# Nanobody side chains at a helix and strand of ribosomal protein eL20

This site posed a problem of mixed chemistry. Isoleucines and a tyrosine lay among glutamates and lysines, across a helix and neighboring strands, so a binder had to cover greasy surface while accommodating the charges and backbone polar groups beside it. The target was large ribosomal subunit protein eL20 from a Candidatus Bathyarchaeota archaeon, and the binder was a 126-residue nanobody. All structures and binding effects described here were inferred by computation, and none was observed experimentally.

Target sequence: MPWLIDMNIHLYTVKGKLRTGRQIISFRKIIPGTKIGDVIEKVYCELGSRHKVKRRQIIIEEIAEKML

Starting nanobody: QVQLVESGGGLVQAGGSLRLSCAASGRGFSSLTMGWFRQAPGKEREIVGAISYDGRIRYYADSVRGRVTISRDYAQNTVYLQMNSLKPEDTAVYYCAADVSRSFGYAHDEGAYDYWGQGTQVTVSS

A model of the two together, with the target as the first chain:
């Protein structure tokens, strides 16, 4: 459905840090979304599940729109 | 009740740098999401970037990615837009805006912002 691409779905680069015990690990993810709020929630869900961390251990620092 | 005053605009050569300031007066600066927008002649106003109320989350539009940095100073109730590697395409009136919501989910949307400054002109010559 090519016309659905213009429904405000954009790629976002999200940078931040994961607090895992005493370590702090930087992350950089590319996440599709229609709003910054959706992208933020997707990052929490993906990183929380993948790294077995809670939302307070995931620190989002920067979001930037990425052109395709 | 928030009042915003932009400053720091002016004429700069391409490749140069400029720092814009947005002084906020009134209560609640530390509860405000702050945004920078710009409007070039003949174009619609567009997001440049935004910073969350606690300063931890920043958003940047793709057109300025890697060239701008947003910061805020809670002691001075001021938000800054540092612009580097300026291009003639960056020529615009730059506006500071404030959203009383603590949510960053709509920080890219000008409709989310309740208070606006009068703007400061930035002109980038070739």
């Amino acid at each position: 459905m090519p016309w659905l691409i213009d429904m405000n779905i954009h790629l976002y680069t999200v940078k931040g840090k994961l607090r895992t015990g005493r370590q702090i690990i930087s992350f950089r993810k590319i996440i599709p979304g229609t709003k910054i709020g959706d992208v933020i929630e997707k990052v929490y869900c993906e990183l929380g599940s993948r790294h077995k961390v809670k939302r307070r251990q995931i620190i989002i620092e920067e979001i930037a729109e990425k052109m395709l | 009740q928030v009042q915003l005053v932009e400053s720091g605009g002016g004429l700069v050569q391409a490749g140069g740098s400029l720092r814009l300031s947005c002084a906020a007066s009134g209560r609640g600066f530390s509860s405000l999401t702050m945004g920078w927008f710009r409007q070039a002649p003949g174009k619609e106003r567009e997001i440049v970037g935004a910073i969350s109320y606690d300063g931890r989350i920043r958003y940047y539009a793709d057109s300025v990615r890697g060239r701008v940095t947003i910061s805020r100073d809670y002691a001075q109730n001021t938000v800054y837009l540092q612009m580097n590697s300026l291009k003639p395409e960056d020529t615009a009136v730059y506006y500071c805006a404030a959203d009383v919501s603590r949510s960053f989910g709509y920080a890219h949307d000008e409709g989310a912002y309740d208070y606006w400054g009068q703007g400061t002109q930035v002109t980038v010559s070739s």

Residues are numbered sequentially along each chain, without an antibody numbering scheme. Every change was made to the binder, on the running best at the time.

## Y59F

Y59F removed the hydroxyl from Tyr59 in CDR2, whose contacts were unknown because the starting design could not be placed reliably on the target. Set against that design, the variant was predicted to bind better, and it became the running best.

Phe59 lay against the target's Tyr12, Ile36, Ile63 and Glu65, bridging helix and strands. This largely nonpolar patch probably suited a plain ring, since burying a hydroxyl without a partner is costly.

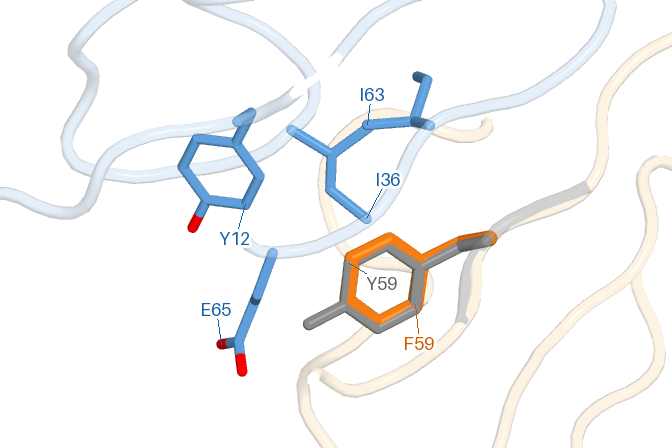
Y59F beside target Tyr12, Ile36, Ile63 and Glu65, with the old side chain gray, the new one orange and target residues blue. The close-ups each come from a single predicted structure, whose polar contacts are dashed; only those that persist from model to model count as bonds in the text.

## F104I

Phe104 in CDR3 rested on Ile36 of the target helix, and F104I replaced its ring with a branched aliphatic group. Computationally, this binder compared unfavorably with the running best and was dropped. No dependable pose emerged. The shorter side chain may have covered Ile36 less well, at least with the surrounding loop as it then stood.

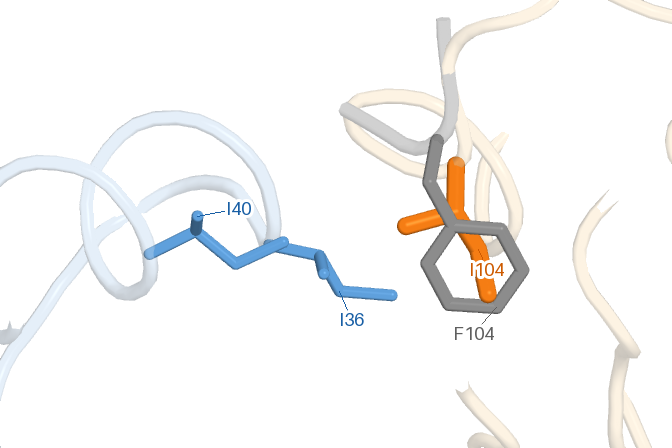
F104I with target Ile36 and Ile40.

## F59W+Y106R

F59W enlarged the ring on the Tyr12 patch, while Y106R replaced a CDR3 tyrosine that leaned on and hydrogen-bonded to the target's Lys35. There was reason to expect much weaker binding, and the pair was discarded. The model could not settle on a complex. Tryptophan might have crowded the patch and arginine might have repelled Lys35, but the two effects could not be separated.

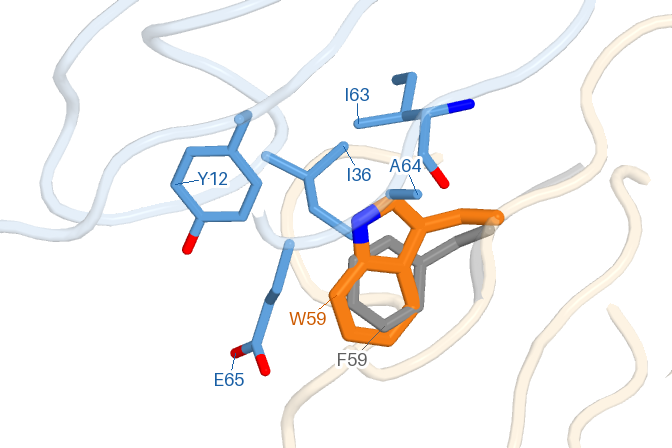
F59W laid onto the earlier design's pose, with target Tyr12, Ile36, Ile63, Ala64 and Glu65.

## A107Y

Ala107 in CDR3 only grazed the target's Ile36, and A107Y put a large aromatic group there. The change appeared to impair predicted binding severely and was not kept. With the pose uncertain, the cause was a matter of inference: the loop may have had little room at this position, even though alanine made so little contact.

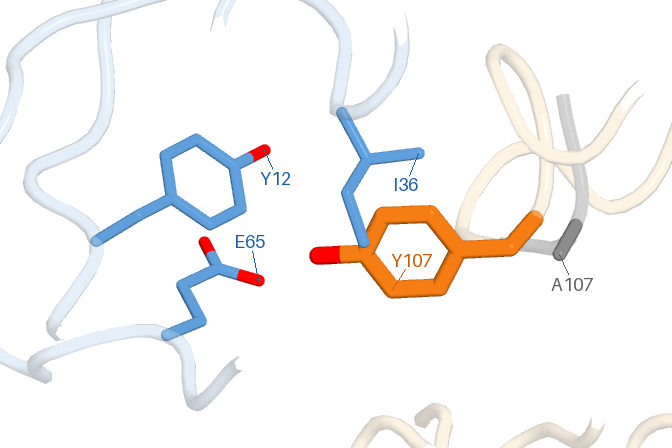
A107Y with target Tyr12, Ile36 and Glu65.

## R58Y+Y106G

R58Y altered a CDR2 residue whose backbone hydrogen-bonded to the backbone of the target's Glu61 and Ile63. Y106G removed the side chain that held the target's Lys35. Against the running best, modelled binding was far inferior, so neither was retained.

No reliable arrangement was found. Losing a positive charge near the acidic strand, losing the Lys35 contact and loosening CDR3 with glycine were all plausible causes.

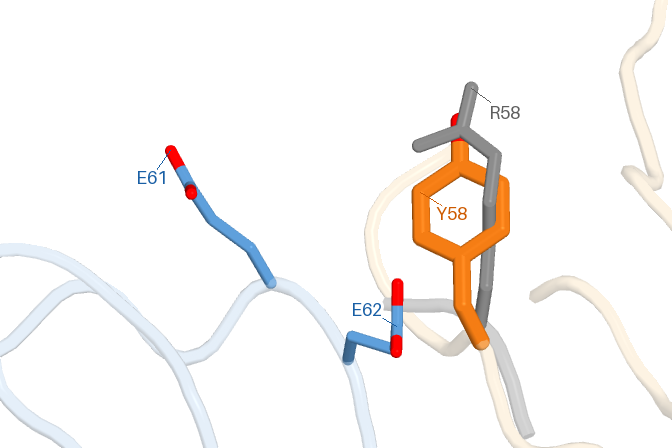
R58Y laid onto the earlier design's pose, with target Glu61 and Glu62.

## F104Y

F104Y added a hydroxyl to the ring that sat on the target's Ile36. In the calculations this binder fared much worse than the running best, which stayed in place. Its position on the target was unresolved. Because only the hydroxyl differed, the likeliest reading was that a polar tip fitted poorly near the helix's isoleucines.

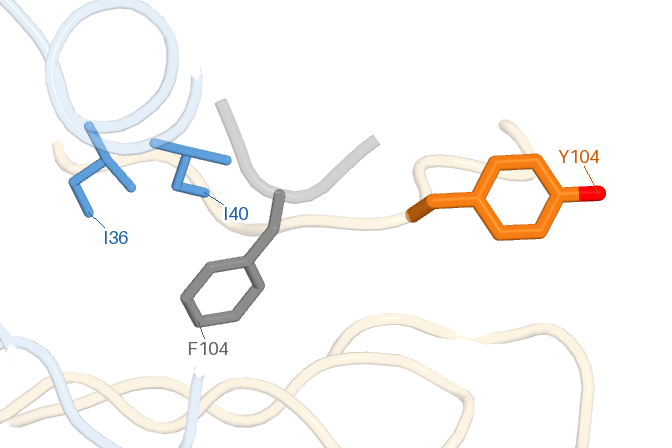
F104Y laid onto the earlier design's pose, with target Ile36 and Ile40.

## G105A

Gly105 in CDR3 formed main-chain hydrogen bonds with the target's Ile36 and Gly37, and G105A gave it a methyl group. Binding was expected to be neither stronger nor weaker, and glycine was retained. Ala105 preserved both bonds, suggesting that the backbone did the work and that a methyl could be accommodated without adding anything useful.

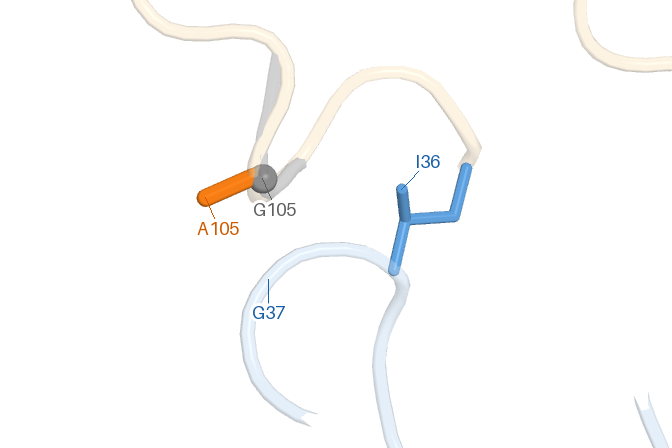
G105A with target Ile36 and Gly37.

## R58K+F59T

R58K kept a positive charge on the residue paired with the target's Glu61 and Ile63, while F59T exchanged the ring on the Tyr12 patch for a small polar group. Together they appeared to damage computed binding badly and were set aside. The binder had no well-defined pose. Threonine could hardly have spanned the same patch as phenylalanine, although lysine may have contributed too.

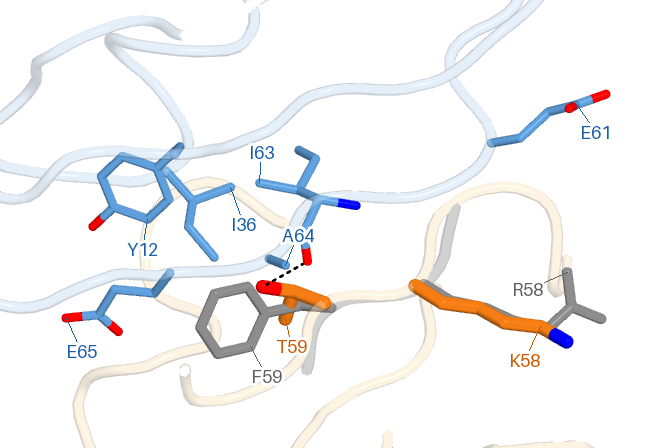
R58K+F59T with target Tyr12, Ile36, Glu61, Ile63, Ala64 and Glu65.

## H108N

His108 in CDR3 lay against the target's Lys35 and Ile36, and H108N substituted a short amide. Predicted binding was indistinguishable from that of the running best, so histidine stayed.

Asn108 still touched Ile36 but no longer met Lys35. Elsewhere, the binder's Asp62 lost a hydrogen bond to the backbone of target Met67. Neither those contacts nor the imidazole ring seemed essential.

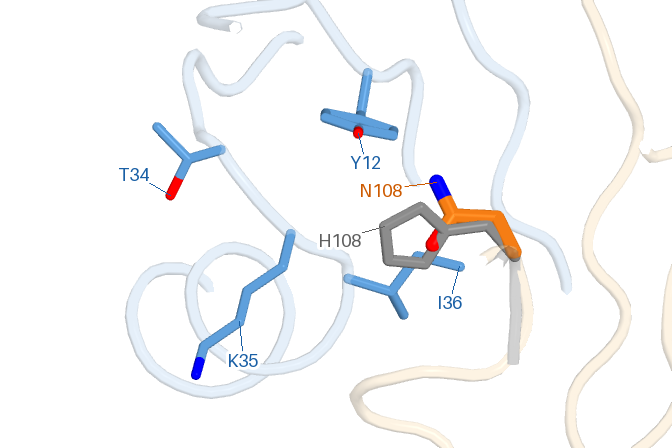
H108N with target Tyr12, Thr34, Lys35 and Ile36.

## R58K+F59Y

R58K again put lysine at the strand-pairing position, and F59Y restored the original hydroxyl to the ring on the Tyr12 patch. Computationally, the combination bound less well than the running best and was not adopted. It could not be placed with confidence. This agreed with the earlier preference for phenylalanine over tyrosine, and left the effect of lysine unknown.

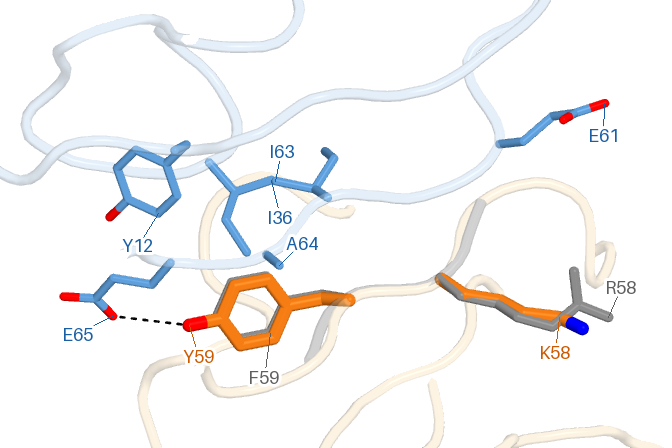
R58K+F59Y with target Tyr12, Ile36, Glu61, Ile63, Ala64 and Glu65.

## F104L+G105M

F104L replaced the ring on the target's Ile36 with leucine, and G105M added a long side chain where the loop's backbone met Ile36 and Gly37. The models gave reason to expect weaker binding, and the running best stood. No trustworthy contacts were available. Methionine may have been too bulky for an approach that tolerated alanine, or leucine may have packed less well.

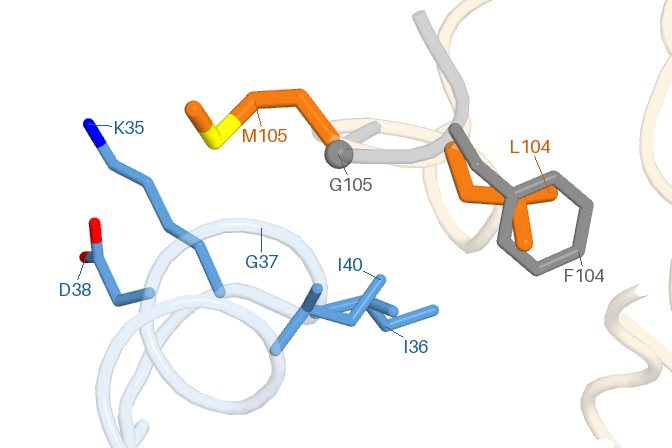
F104L+G105M with target Lys35, Ile36, Gly37, Asp38 and Ile40.

## F59A

F59A reduced to a methyl group the side chain that touched the target's Tyr12, Ile36, Ile63 and Glu65. It appeared to weaken predicted binding sharply and was rejected. A defined pose was lost along with the ring. As a single change, this gave direct support for treating Phe59 as an anchor, since alanine would have left most of its patch uncovered.

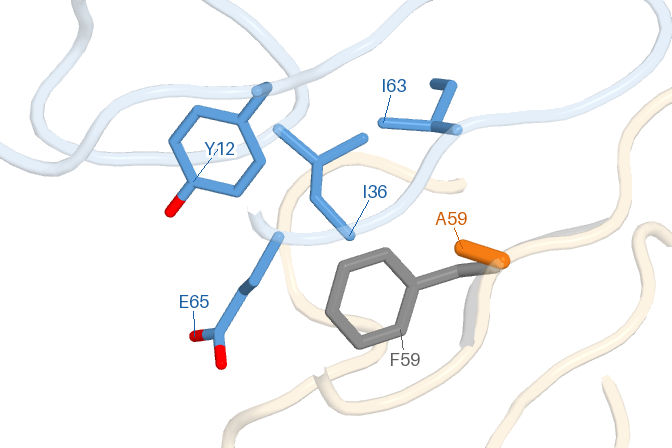
F59A laid onto the earlier design's pose, with target Tyr12, Ile36, Ile63 and Glu65.

## A107P

A107P put proline in place of the alanine that brushed the target's Ile36. Compared with the running best, its computed binding was far poorer, and alanine stayed. The complex was unresolved. Proline restricts the backbone and removes an amide hydrogen, so this result, together with A107Y, suggested that position 107 mattered mainly for the shape and fit of the loop.

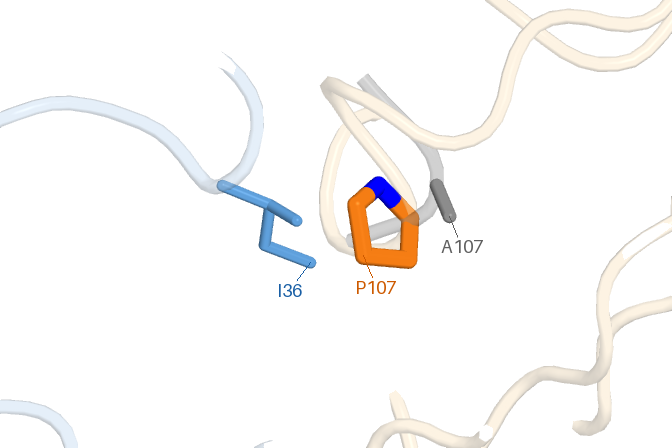
A107P laid onto the earlier design's pose, with target Ile36.

## R58Y+F59W

R58Y+F59W placed large aromatics at both the residue paired with the target strand and the neighbor covering the Tyr12 patch. In the models, this binder compared very unfavorably with the running best and was dropped. No credible pose remained. Added bulk may have obstructed strand pairing, but neither change was ever tested alone.

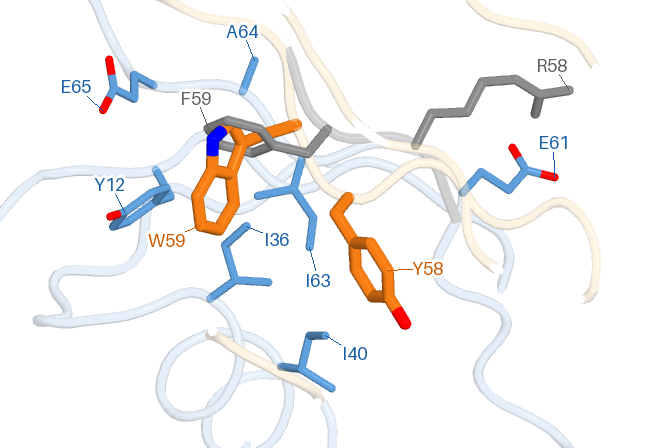
R58Y+F59W laid onto the earlier design's pose, with target Tyr12, Ile36, Ile40, Glu61, Ile63, Ala64 and Glu65.

## F59K+F104I

F59K put a charge on the Tyr12 patch, and F104I removed the other phenylalanine touching the target's Ile36. Much weaker binding was expected, and the pair was not carried forward. The placement was again unreliable. The drop exceeded that for F104I alone, suggesting that lysine was a poor substitute on this nonpolar surface despite the nearby target Glu65.

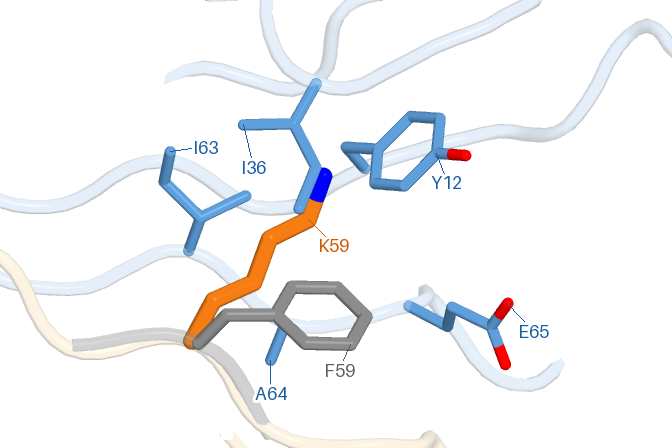
F59K laid onto the earlier design's pose, with target Tyr12, Ile36, Ile63, Ala64 and Glu65.

## F59L+F104T

F59L kept a hydrophobic group on the Tyr12 patch, while F104T set a small polar one beside the target's Ile36. The pair appeared to reduce modelled binding greatly and was discarded. No clear binding mode emerged. Leucine lacked the ring's broad face and threonine brought a hydroxyl toward the helix, either of which could have been responsible.

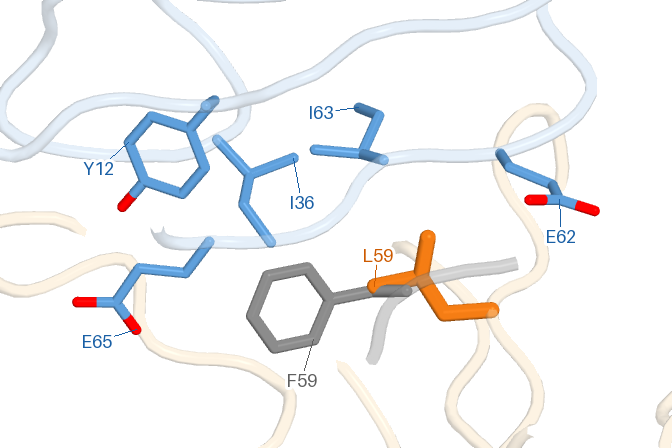
F59L with target Tyr12, Ile36, Glu62, Ile63 and Glu65.

## H108Q

H108Q replaced the histidine lying against the target's Lys35 and Ile36 with an amide one carbon longer than asparagine. Set against the running best, it was predicted to bind more strongly and took its place.

Gln108 kept the packing on Ile36 and formed hydrogen bonds to that residue's backbone and to the target's Tyr12. Its extra reach probably explained why it made bonds that asparagine had not. A close approach of like charges, between binder Arg65 and target Arg28, also disappeared and may have added to the gain.

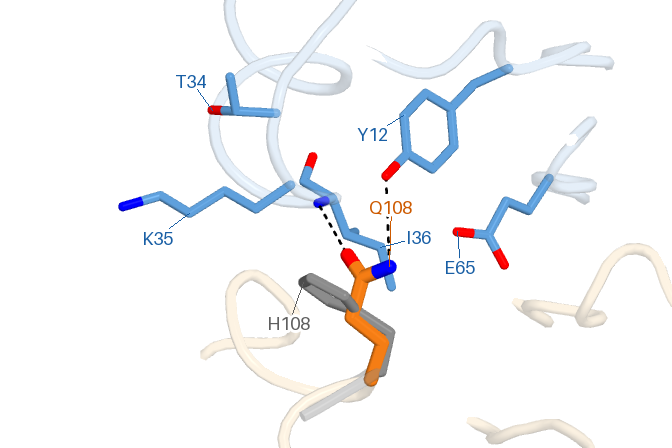
H108Q with target Tyr12, Thr34, Lys35, Ile36 and Glu65.

## F104I+Y106D

F104I again replaced the ring on the target's Ile36, and Y106D put a carboxylate where tyrosine had packed and hydrogen-bonded with the target's Lys35. Computationally, this binder compared very favorably with the running best, and both changes were kept.

Asp106 formed a salt bridge with Lys35, while Ile104 made only light contact with Ile36 and Ile40. The binder's Asp62 gained a hydrogen bond from its backbone to target Glu65 and lost the one to Met67. Charge pairing was an attractive explanation, since F104I alone had lowered predicted binding. However, that test preceded H108Q and Y106D was never tried alone, so the gain belonged to the pair.

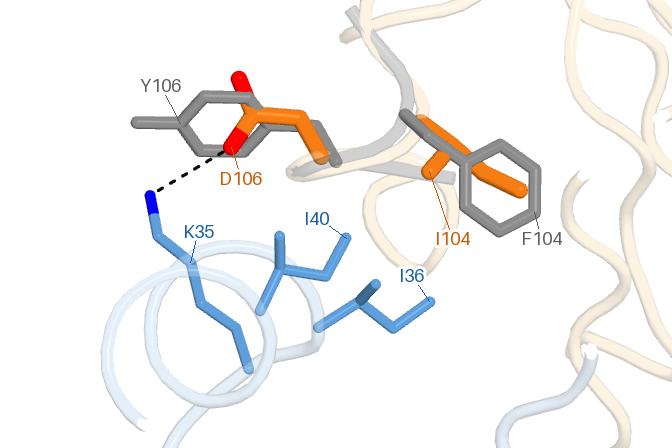
F104I+Y106D with target Lys35, Ile36 and Ile40.

## The resulting design and the target's preferences

The best design overall carried Y59F+F104I+Y106D+H108Q. It was predicted to bind far better than the start, with moderate confidence in the interface.

Final nanobody: QVQLVESGGGLVQAGGSLRLSCAASGRGFSSLTMGWFRQAPGKEREIVGAISYDGRIRFYADSVRGRVTISRDYAQNTVYLQMNSLKPEDTAVYYCAADVSRSIGDAQDEGAYDYWGQGTQVTVSS

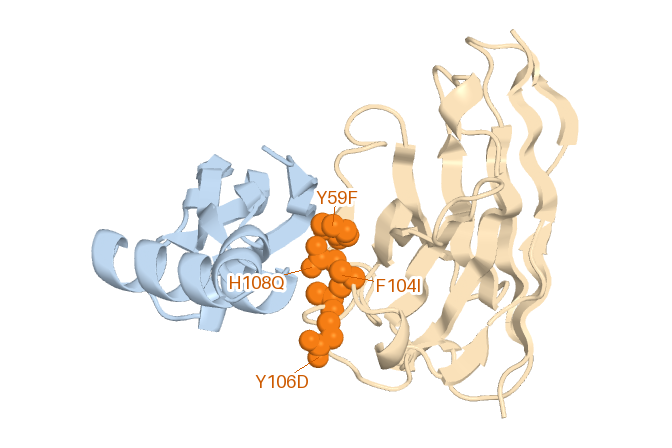
The whole final complex, with the target pale blue, the binder pale orange and side chains that differ from the start as orange spheres.

The predictions favored a binder that engaged both the strand and the helix. Binder Arg58 and Tyr60 paired through their backbones with target Glu61, Ile63 and Glu65, while Ile57 packed on target Ile60 and Ile63. Framework residues Asp62 and Arg65 extended the contact along target Ala64 to Met67. Of these binder positions only 58 was varied, and never alone, so their side-chain requirements remained open.

The clearest preference was for phenylalanine at binder position 59, covering target Tyr12, Ile36, Ile63 and Glu65. At the helix, the models favored glycine or alanine at 105 for backbone bonding, alanine at 107, and glutamine at 108 to reach Tyr12 and the Ile36 backbone. They also favored aspartate at 106 facing Lys35, in combination with isoleucine at 104; with tyrosine at 106 and histidine at 108, phenylalanine had been preferred at 104.

The predictions argued against adding a hydroxyl to the ring at 59 or 104, truncating Phe59, and placing tyrosine or proline at 107. Charge or extra bulk at 59, a long side chain at 105 and a positive charge facing Lys35 also looked unfavorable, though only in designs that carried a second change.